Reading a Binder Interface, One Replacement at a Time

The target is an ASCH domain-containing protein from Clostridium; the sequence shown may be one domain of it.

Target sequence: MVHTMRLQEKYFDLIRLNRKIIEVRLNDTKRKSLSINDIIIFFKMSNHSESIKVSVDKITKFSSFKCLLSQIDIKDLGISKKDKNVFLQELSSIYSSADEKQLGVLGIKFHILD

The binder is a minibinder of 74 residues, and this is the first reference.

Starting design: DRLERAVKRFRYLLQRADDADLTEEEVEEYPDLFRDAIVALRAAGYSIAEIKEKLGIPDVTDDTIERVIRAARQ

Folding the sequences together gives this model.
């Protein structure tokens, strides 16, 4: 199955460089349809003509973004250890804590298709 | 009308990309539709700000829109 997602330029570029191999999302209705070996097309938010095609290797559910960050190698998210709190603040500006608690969150591991 | 249909087609695919998933054919169409809609709106006299509003693409940079327009002239 093919899924489409948009990414901020910095994370898009890190995937293209093979430095980011895990994406983080709420386990919302759209994400509940993800399966291993599915294809994701990422579009760059700053330029919709740029995309990256990846294949899903692993999907892991966590109770919170904080829980996810304690168990996943933060380098696989494309961020440094010193930026962990900034990253959590960024997620809290995107996702409500009520949704996070109700739905849970996903770590989606993938690899680039060429 | 052709312009309005192109804008509606682009907005339709944009919304589906956010709320659902595009088909493989739609994924292939989308980059061309993005560029073509920008060029058509510019040719119709719309400013960059108006293009962003009509297409619902506030996250696309002005530089990207300028580059798309410039590339179409070559």

The target site combines strand residues (Val2 to Arg6, Ile41 and Phe43), the helix residue Lys30 and a loop from Met45 to Ser49. It therefore offers greasy patches beside positive charge. In the starting model, the binder's first two helices and the loop between them cover most of it, while a later loop and helix 4 reach the target's Met45, Ser46 and Asn47.

All structures here are computed, and so is the direction of every binding change; no measurement has confirmed any of them. Each step tests one or more replacements on the reference, which changes only when a step improves on it.

1. Any predicted binding penalty from p.Tyr30Gln? Yes, a large one, and the reference stays. Tyr30, in the binder's helix 2, packs against the target's Phe43 and His48 and hydrogen-bonds to His48. With Gln30 the model can't place the complex confidently, so the new contacts are unknown. Glutamine can still hydrogen-bond but has no aromatic ring, which may be what is missed.

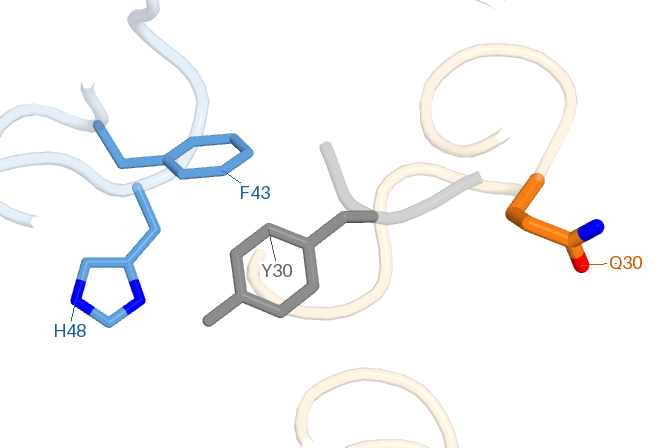
The binder replacement p.Tyr30Gln laid onto the earlier design's pose, with the old side chain gray, the new one orange, and the target's Phe43 and His48 blue. In every panel, a dashed line is a polar contact in that particular model; the discussion ignores those that don't recur across predictions.

2. Can you tell me if p.Arg16Lys + p.Thr64Val compromises predicted binding? It doesn't; the model expects much stronger binding, and both replacements join the reference. Residue 16, in helix 1, has no steady target contact before or after. In helix 4, Thr64 hydrogen-bonds to the backbone of the target's Ser46 and packs on Asn47; Val64 keeps only the packing. Elsewhere, binder Leu14 now packs on Arg6, and the backbone of Leu22 hydrogen-bonds to Thr4. The two replacements arrive together, so neither can claim the gain.

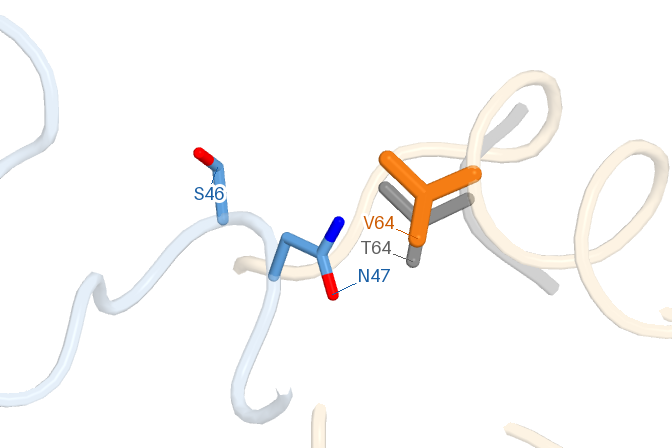
The binder replacement p.Thr64Val beside the target's Ser46 and Asn47.

3. I'm curious whether p.Val27Ile + p.Ile57Val leaves the target bound more firmly than the reference does. Yes, more firmly, by prediction, and both are carried forward. In helix 2, Val27 packs on the target's Ile41, while Ile27 is seen against Thr4. In a loop, Ile57 only grazes His48, whereas Val57 packs on it. Binder Asp18 also settles against Arg6. Isoleucine's extra bulk may help fill the strand surface, but the pair isn't separated.

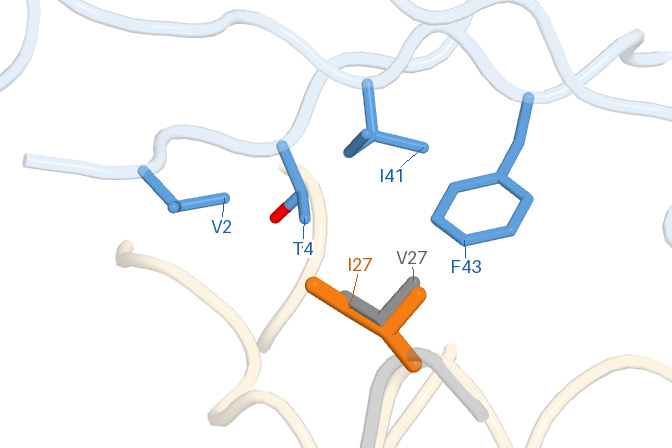
The binder replacement p.Val27Ile near the target's Val2, Thr4, Ile41 and Phe43.

4. Does p.Asp18Trp + p.Asp21His compromise predicted recognition of the target? Yes, severely, so the reference is unchanged. Asp18, at the end of helix 1, forms a salt bridge with the target's Arg6 and packs on it. Asp21, in the next loop, pairs with Lys30, touches and hydrogen-bonds to His3, and hydrogen-bonds to the backbone of Thr4. The variant has no reliable pose. Removing two negative charges that face Arg6 and Lys30 is a likely cause, though the shares can't be divided.

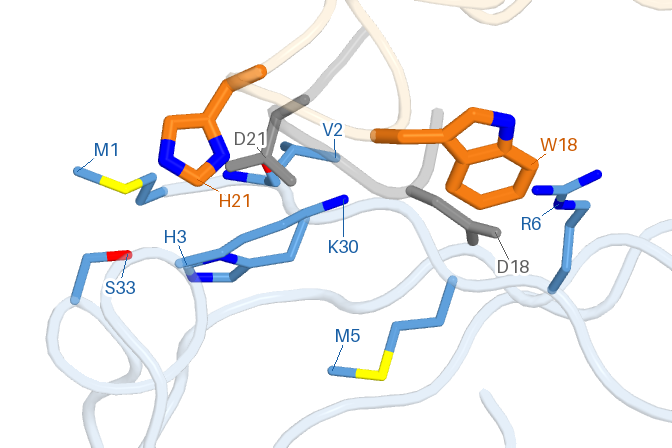
The binder replacements p.Asp18Trp and p.Asp21His near the target's Met1, Val2, His3, Met5, Arg6, Lys30 and Ser33.

5. Any predicted binding penalty from p.Ala17Leu? None; it's a large bonus, and Leu17 enters the reference. In helix 1, the backbone of residue 17 hydrogen-bonds to the target's Thr4 and Lys30 both before and after. The new side chain adds packing on Thr4, Met5, Arg6 and Phe43. Some lesser contacts fade, including Val57 on His48, while Glu24 gains packing on Val2 and the backbones of Thr61 and Ser46 hydrogen-bond. The larger greasy side chain probably accounts for the gain, as this replacement stands alone.

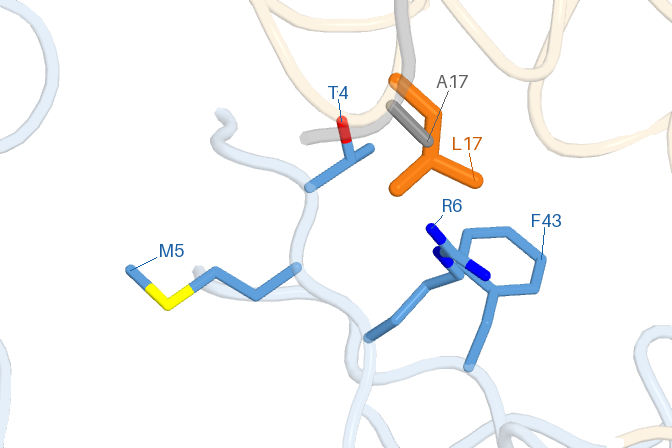
The binder replacement p.Ala17Leu near the target's Thr4, Met5, Arg6 and Phe43.

6. Can you tell me if p.Leu14Ala + p.Pro31Tyr compromises predicted binding? Yes, binding is heavily compromised, and the reference stands. Leu14, in helix 1, packs on the target's Arg6; Pro31, in helix 2, packs on Ser49. No trustworthy arrangement emerges for the variant. Alanine offers Arg6 less surface and tyrosine brings far more bulk to Ser49, but which of these matters is unresolved.

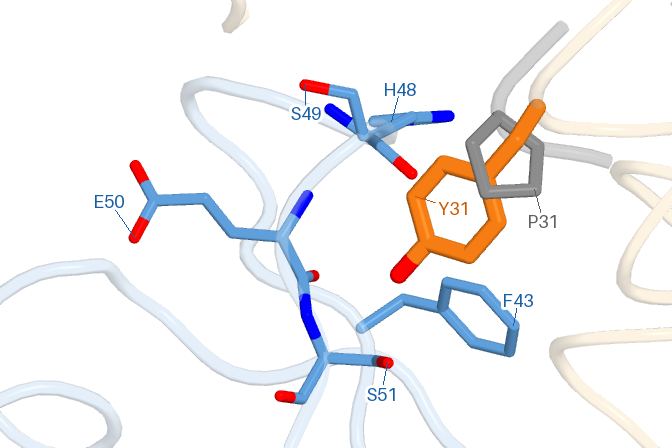
The binder replacement p.Pro31Tyr laid onto the earlier design's pose, near the target's Phe43, His48, Ser49, Glu50 and Ser51.

7. I'm curious whether p.Ala20Asp + p.Arg35Met leaves the target bound more firmly than the reference does. No, just as firmly, by prediction, so neither is adopted. Ala20, in the loop after helix 1, gives a backbone hydrogen bond to the target's Lys30. Asp20 instead touches and hydrogen-bonds to His3, and hydrogen-bonds to the backbone of Thr4. Meanwhile its neighbor Asp21 loses its own contacts with His3. In helix 2, Met35 packs on Ser49, which Arg35 only brushes. The new contacts seem largely to stand in for old ones.

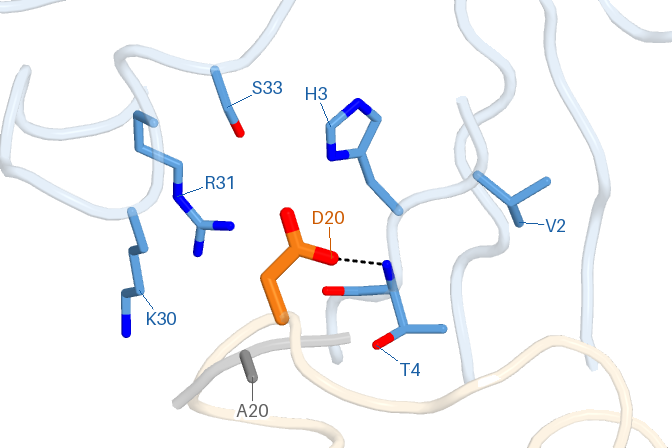
The binder replacement p.Ala20Asp near the target's Val2, His3, Thr4, Lys30, Arg31 and Ser33.

8. Does p.Asp19Glu + p.Asp59Gln compromise predicted recognition of the target? Yes, badly, and the reference is kept. Asp19, in helix 1, lies only at the fringe of the target's Lys30, and Asp59, in a later loop, packs on Met45. The model loses confidence in the variant's pose. Such modest contacts don't explain so large a drop.

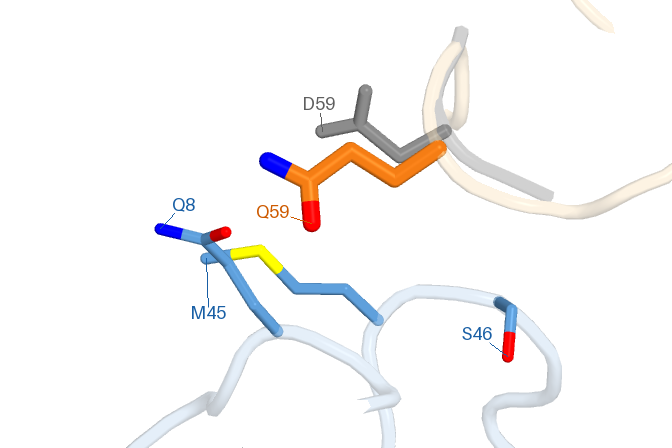
The binder replacement p.Asp59Gln laid onto the earlier design's pose, near the target's Gln8, Met45 and Ser46.

9. Any predicted binding penalty from p.Asp59Tyr? None, and no bonus either, so Asp59 remains in the reference. Aspartate and tyrosine both pack on the target's Met45, and no other contact shifts. This loop position appears to tolerate a large aromatic side chain without profiting from it.

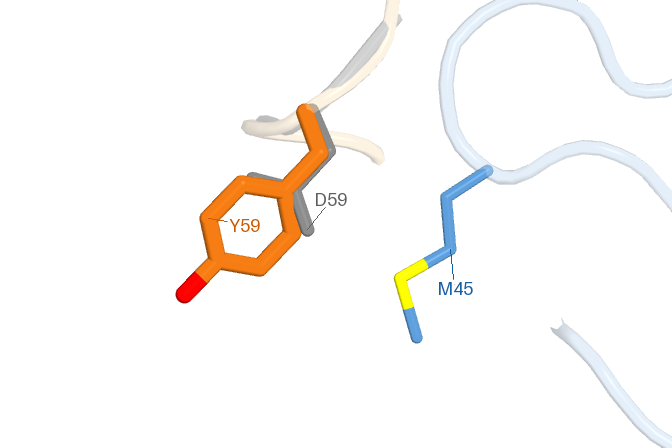
The binder replacement p.Asp59Tyr beside the target's Met45.

10. Can you tell me if p.Leu17Gln + p.Leu22Gln compromises predicted binding? Yes, by a wide margin, and both leucines stay. Leu17 packs on the target's Thr4, Met5, Arg6 and Phe43; Leu22, in the loop, packs on Thr4 and Phe43. Each also has a backbone hydrogen bond to Thr4. The variant's interface can't be modelled with confidence. Polar glutamine is probably a poor partner for this greasy patch, though the two positions aren't tested apart.

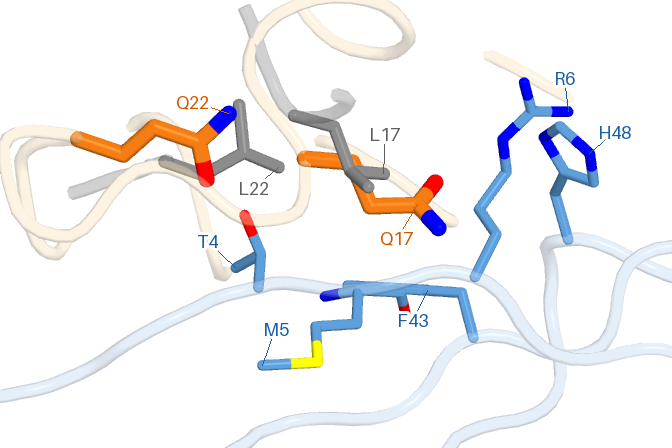
The binder replacements p.Leu17Gln and p.Leu22Gln laid onto the earlier design's pose, near the target's Thr4, Met5, Arg6, Phe43 and His48.

11. I'm curious whether p.Asp21Tyr + p.Phe34His leaves the target bound more firmly than the reference does. No, far less firmly, by prediction, and the reference holds. Asp21 provides the salt bridge with the target's Lys30 and the bonds to His3 and Thr4, while Phe34, in helix 2, packs on His48 and Ser49. The variant's contacts can't be read. Tyrosine can't replace aspartate's negative charge, which may contribute, but the blame remains shared.

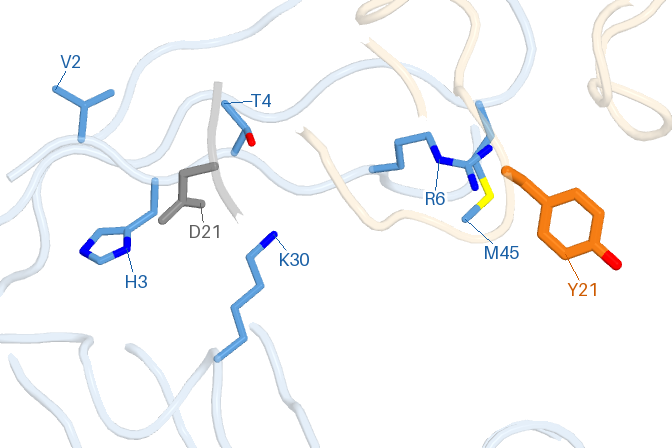
The binder replacement p.Asp21Tyr laid onto the earlier design's pose, near the target's Val2, His3, Thr4, Arg6, Lys30 and Met45.

12. Does p.Glu24Tyr + p.Phe34Ile compromise predicted recognition of the target? Yes, strongly, so neither is taken up. Both positions are in helix 2: Glu24 packs on the target's Val2, and Phe34 on His48 and Ser49. The model finds no dependable pose. Isoleucine is greasy but lacks phenylalanine's ring, a possible factor that this pairing can't isolate.

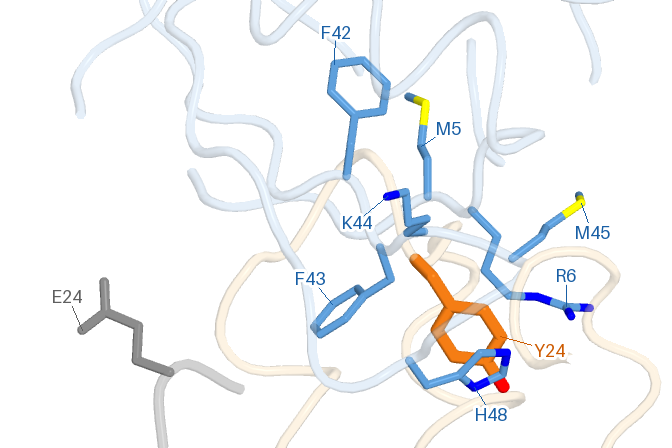
The binder replacement p.Glu24Tyr laid onto the earlier design's pose, near the target's Met5, Arg6, Phe42, Phe43, Lys44, Met45 and His48.

13. Any predicted binding penalty from p.Asp19His + p.Tyr30Ala? Yes, a large one, and the reference is untouched. Asp19 makes only slight contact with the target's Lys30, whereas Tyr30 packs on Phe43 and His48 and hydrogen-bonds to His48. The variant's placement is too uncertain to interpret. Alanine has neither the ring nor the hydroxyl of tyrosine, a plausible reason, although His19 may also contribute.

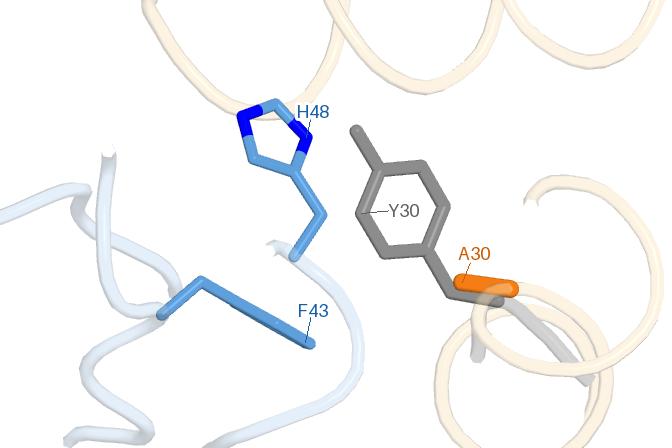
The binder replacement p.Tyr30Ala laid onto the earlier design's pose, near the target's Phe43 and His48.

14. Can you tell me if p.Phe34Leu compromises predicted binding? Yes, greatly, and Phe34 is retained. It packs on the target's His48 and Ser49, and with Leu34 the model no longer settles on a convincing pose. Here the replacement stands alone, so the loss belongs to this position. Leucine is greasy too, which suggests that the aromatic ring matters.

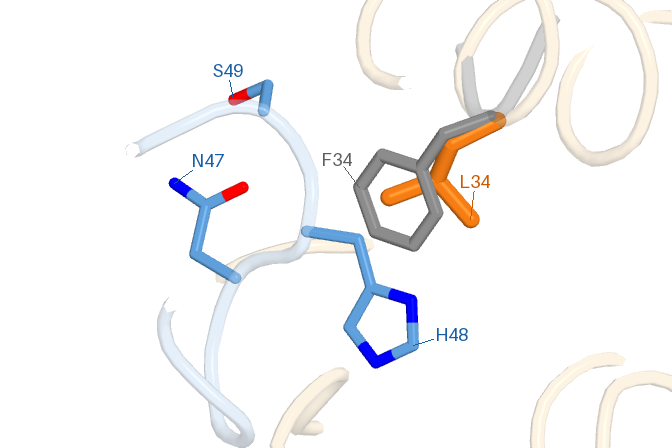
The binder replacement p.Phe34Leu laid onto the earlier design's pose, near the target's Asn47, His48 and Ser49.

15. I'm curious whether p.Asp18Asn leaves the target bound more firmly than the reference does. No, less firmly, by prediction, and Asp18 stays. Aspartate makes a salt bridge with the target's Arg6 and a backbone hydrogen bond to Lys30. Asparagine keeps only a hydrogen bond to Arg6, and neighboring Leu17 loses its backbone bond to Thr4. Asparagine is neutral, so the lost charge pairing is the likely cost.

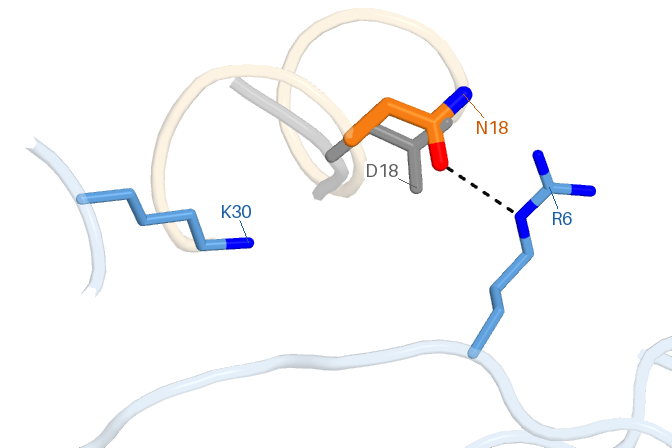
The binder replacement p.Asp18Asn near the target's Arg6 and Lys30.

16. Does p.Asp21Glu + p.Val57Asn compromise predicted recognition of the target? Yes, markedly, and the reference remains. Glu21 reproduces every contact of Asp21, including the salt bridge with the target's Lys30. Asn57 loses a faint touch on His48. Elsewhere, backbone bonds from Asp18 to Lys30 and from Leu22 to Thr4 disappear, as does Glu24's packing on Val2, while Asp59 gains a salt bridge with Arg6. These mixed changes don't fully explain the size of the drop.

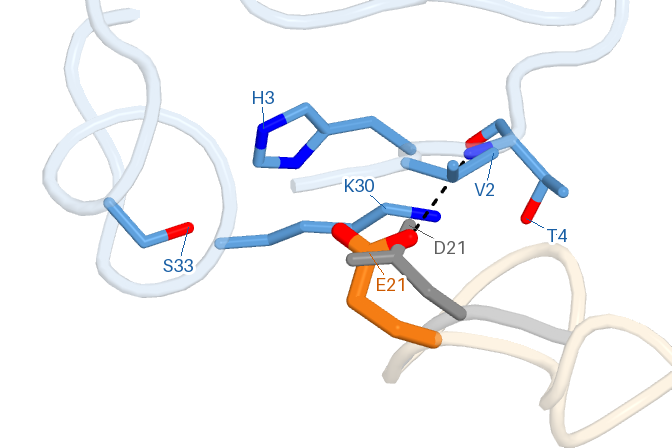
The binder replacement p.Asp21Glu near the target's Val2, His3, Thr4, Lys30 and Ser33.

17. Any predicted binding penalty from p.Ala20Leu + p.Asp59Ser? Yes, a heavy one, so both are set aside. Ala20 gives a backbone hydrogen bond to the target's Lys30, and Asp59 packs on Met45. The variant yields no pose firm enough to compare. Leucine's extra bulk in the tight loop may be unwelcome, but Ser59 could share the blame.

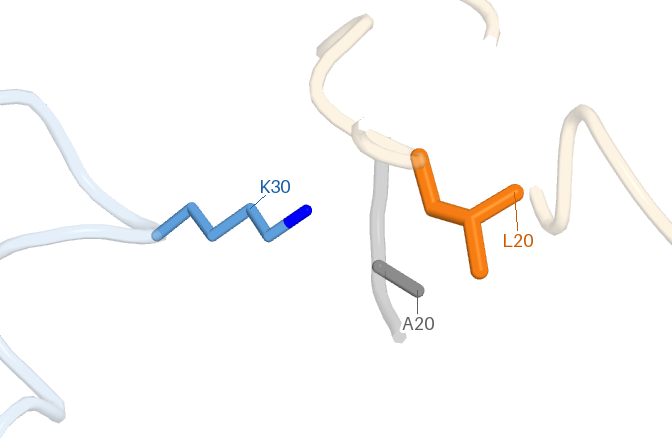
The binder replacement p.Ala20Leu near the target's Lys30.

The best design overall is the reference set at step 5. It carries p.Arg16Lys, p.Thr64Val, p.Val27Ile, p.Ile57Val and p.Ala17Leu, and is predicted to bind far better than the starting design.

Final design: DRLERAVKRFRYLLQKLDDADLTEEEIEEYPDLFRDAIVALRAAGYSIAEIKEKLGVPDVTDDVIERVIRAARQ

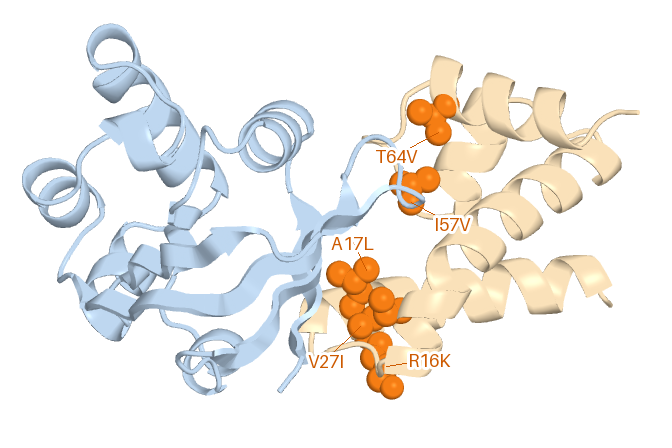
The whole final complex, with the target pale blue, the binder pale orange, and the side chains that differ from the start shown as orange spheres.

What does this target want from a binder? The predictions favor a greasy side chain at position 17, set against Thr4, Met5, Arg6 and Phe43 of the target; leucine there gives the clearest gain. Leu22 covers part of the same patch, and the paired glutamine test argues for keeping both greasy.

They also favor aromatic side chains at two places in helix 2: Tyr30 against Phe43 and His48, and Phe34 against His48 and Ser49. Every replacement tried at either position comes out far worse, including one at each tested alone.

Near Arg6 and Lys30, negative charge is favored. Asp18 has support from a single replacement. Asp21 is always changed alongside another residue, so its case is weaker, and even glutamate, with the same charge, comes in a pair that fares badly.

Isoleucine at 27 and valine at 64 come with gains, but each has a partner that may share the credit. Position 59 accepts tyrosine, while glutamine and serine there appear only in failing pairs. Position 20 accepts aspartate alongside Met35, but leucine is doubtful.

What to avoid, then, is polar side chains over the greasy patch, loss of the rings at 30 and 34, and loss of the negative charge at 18. Contacts alone are not a sufficient guide: a variant can keep its local contacts and still be predicted to bind much worse.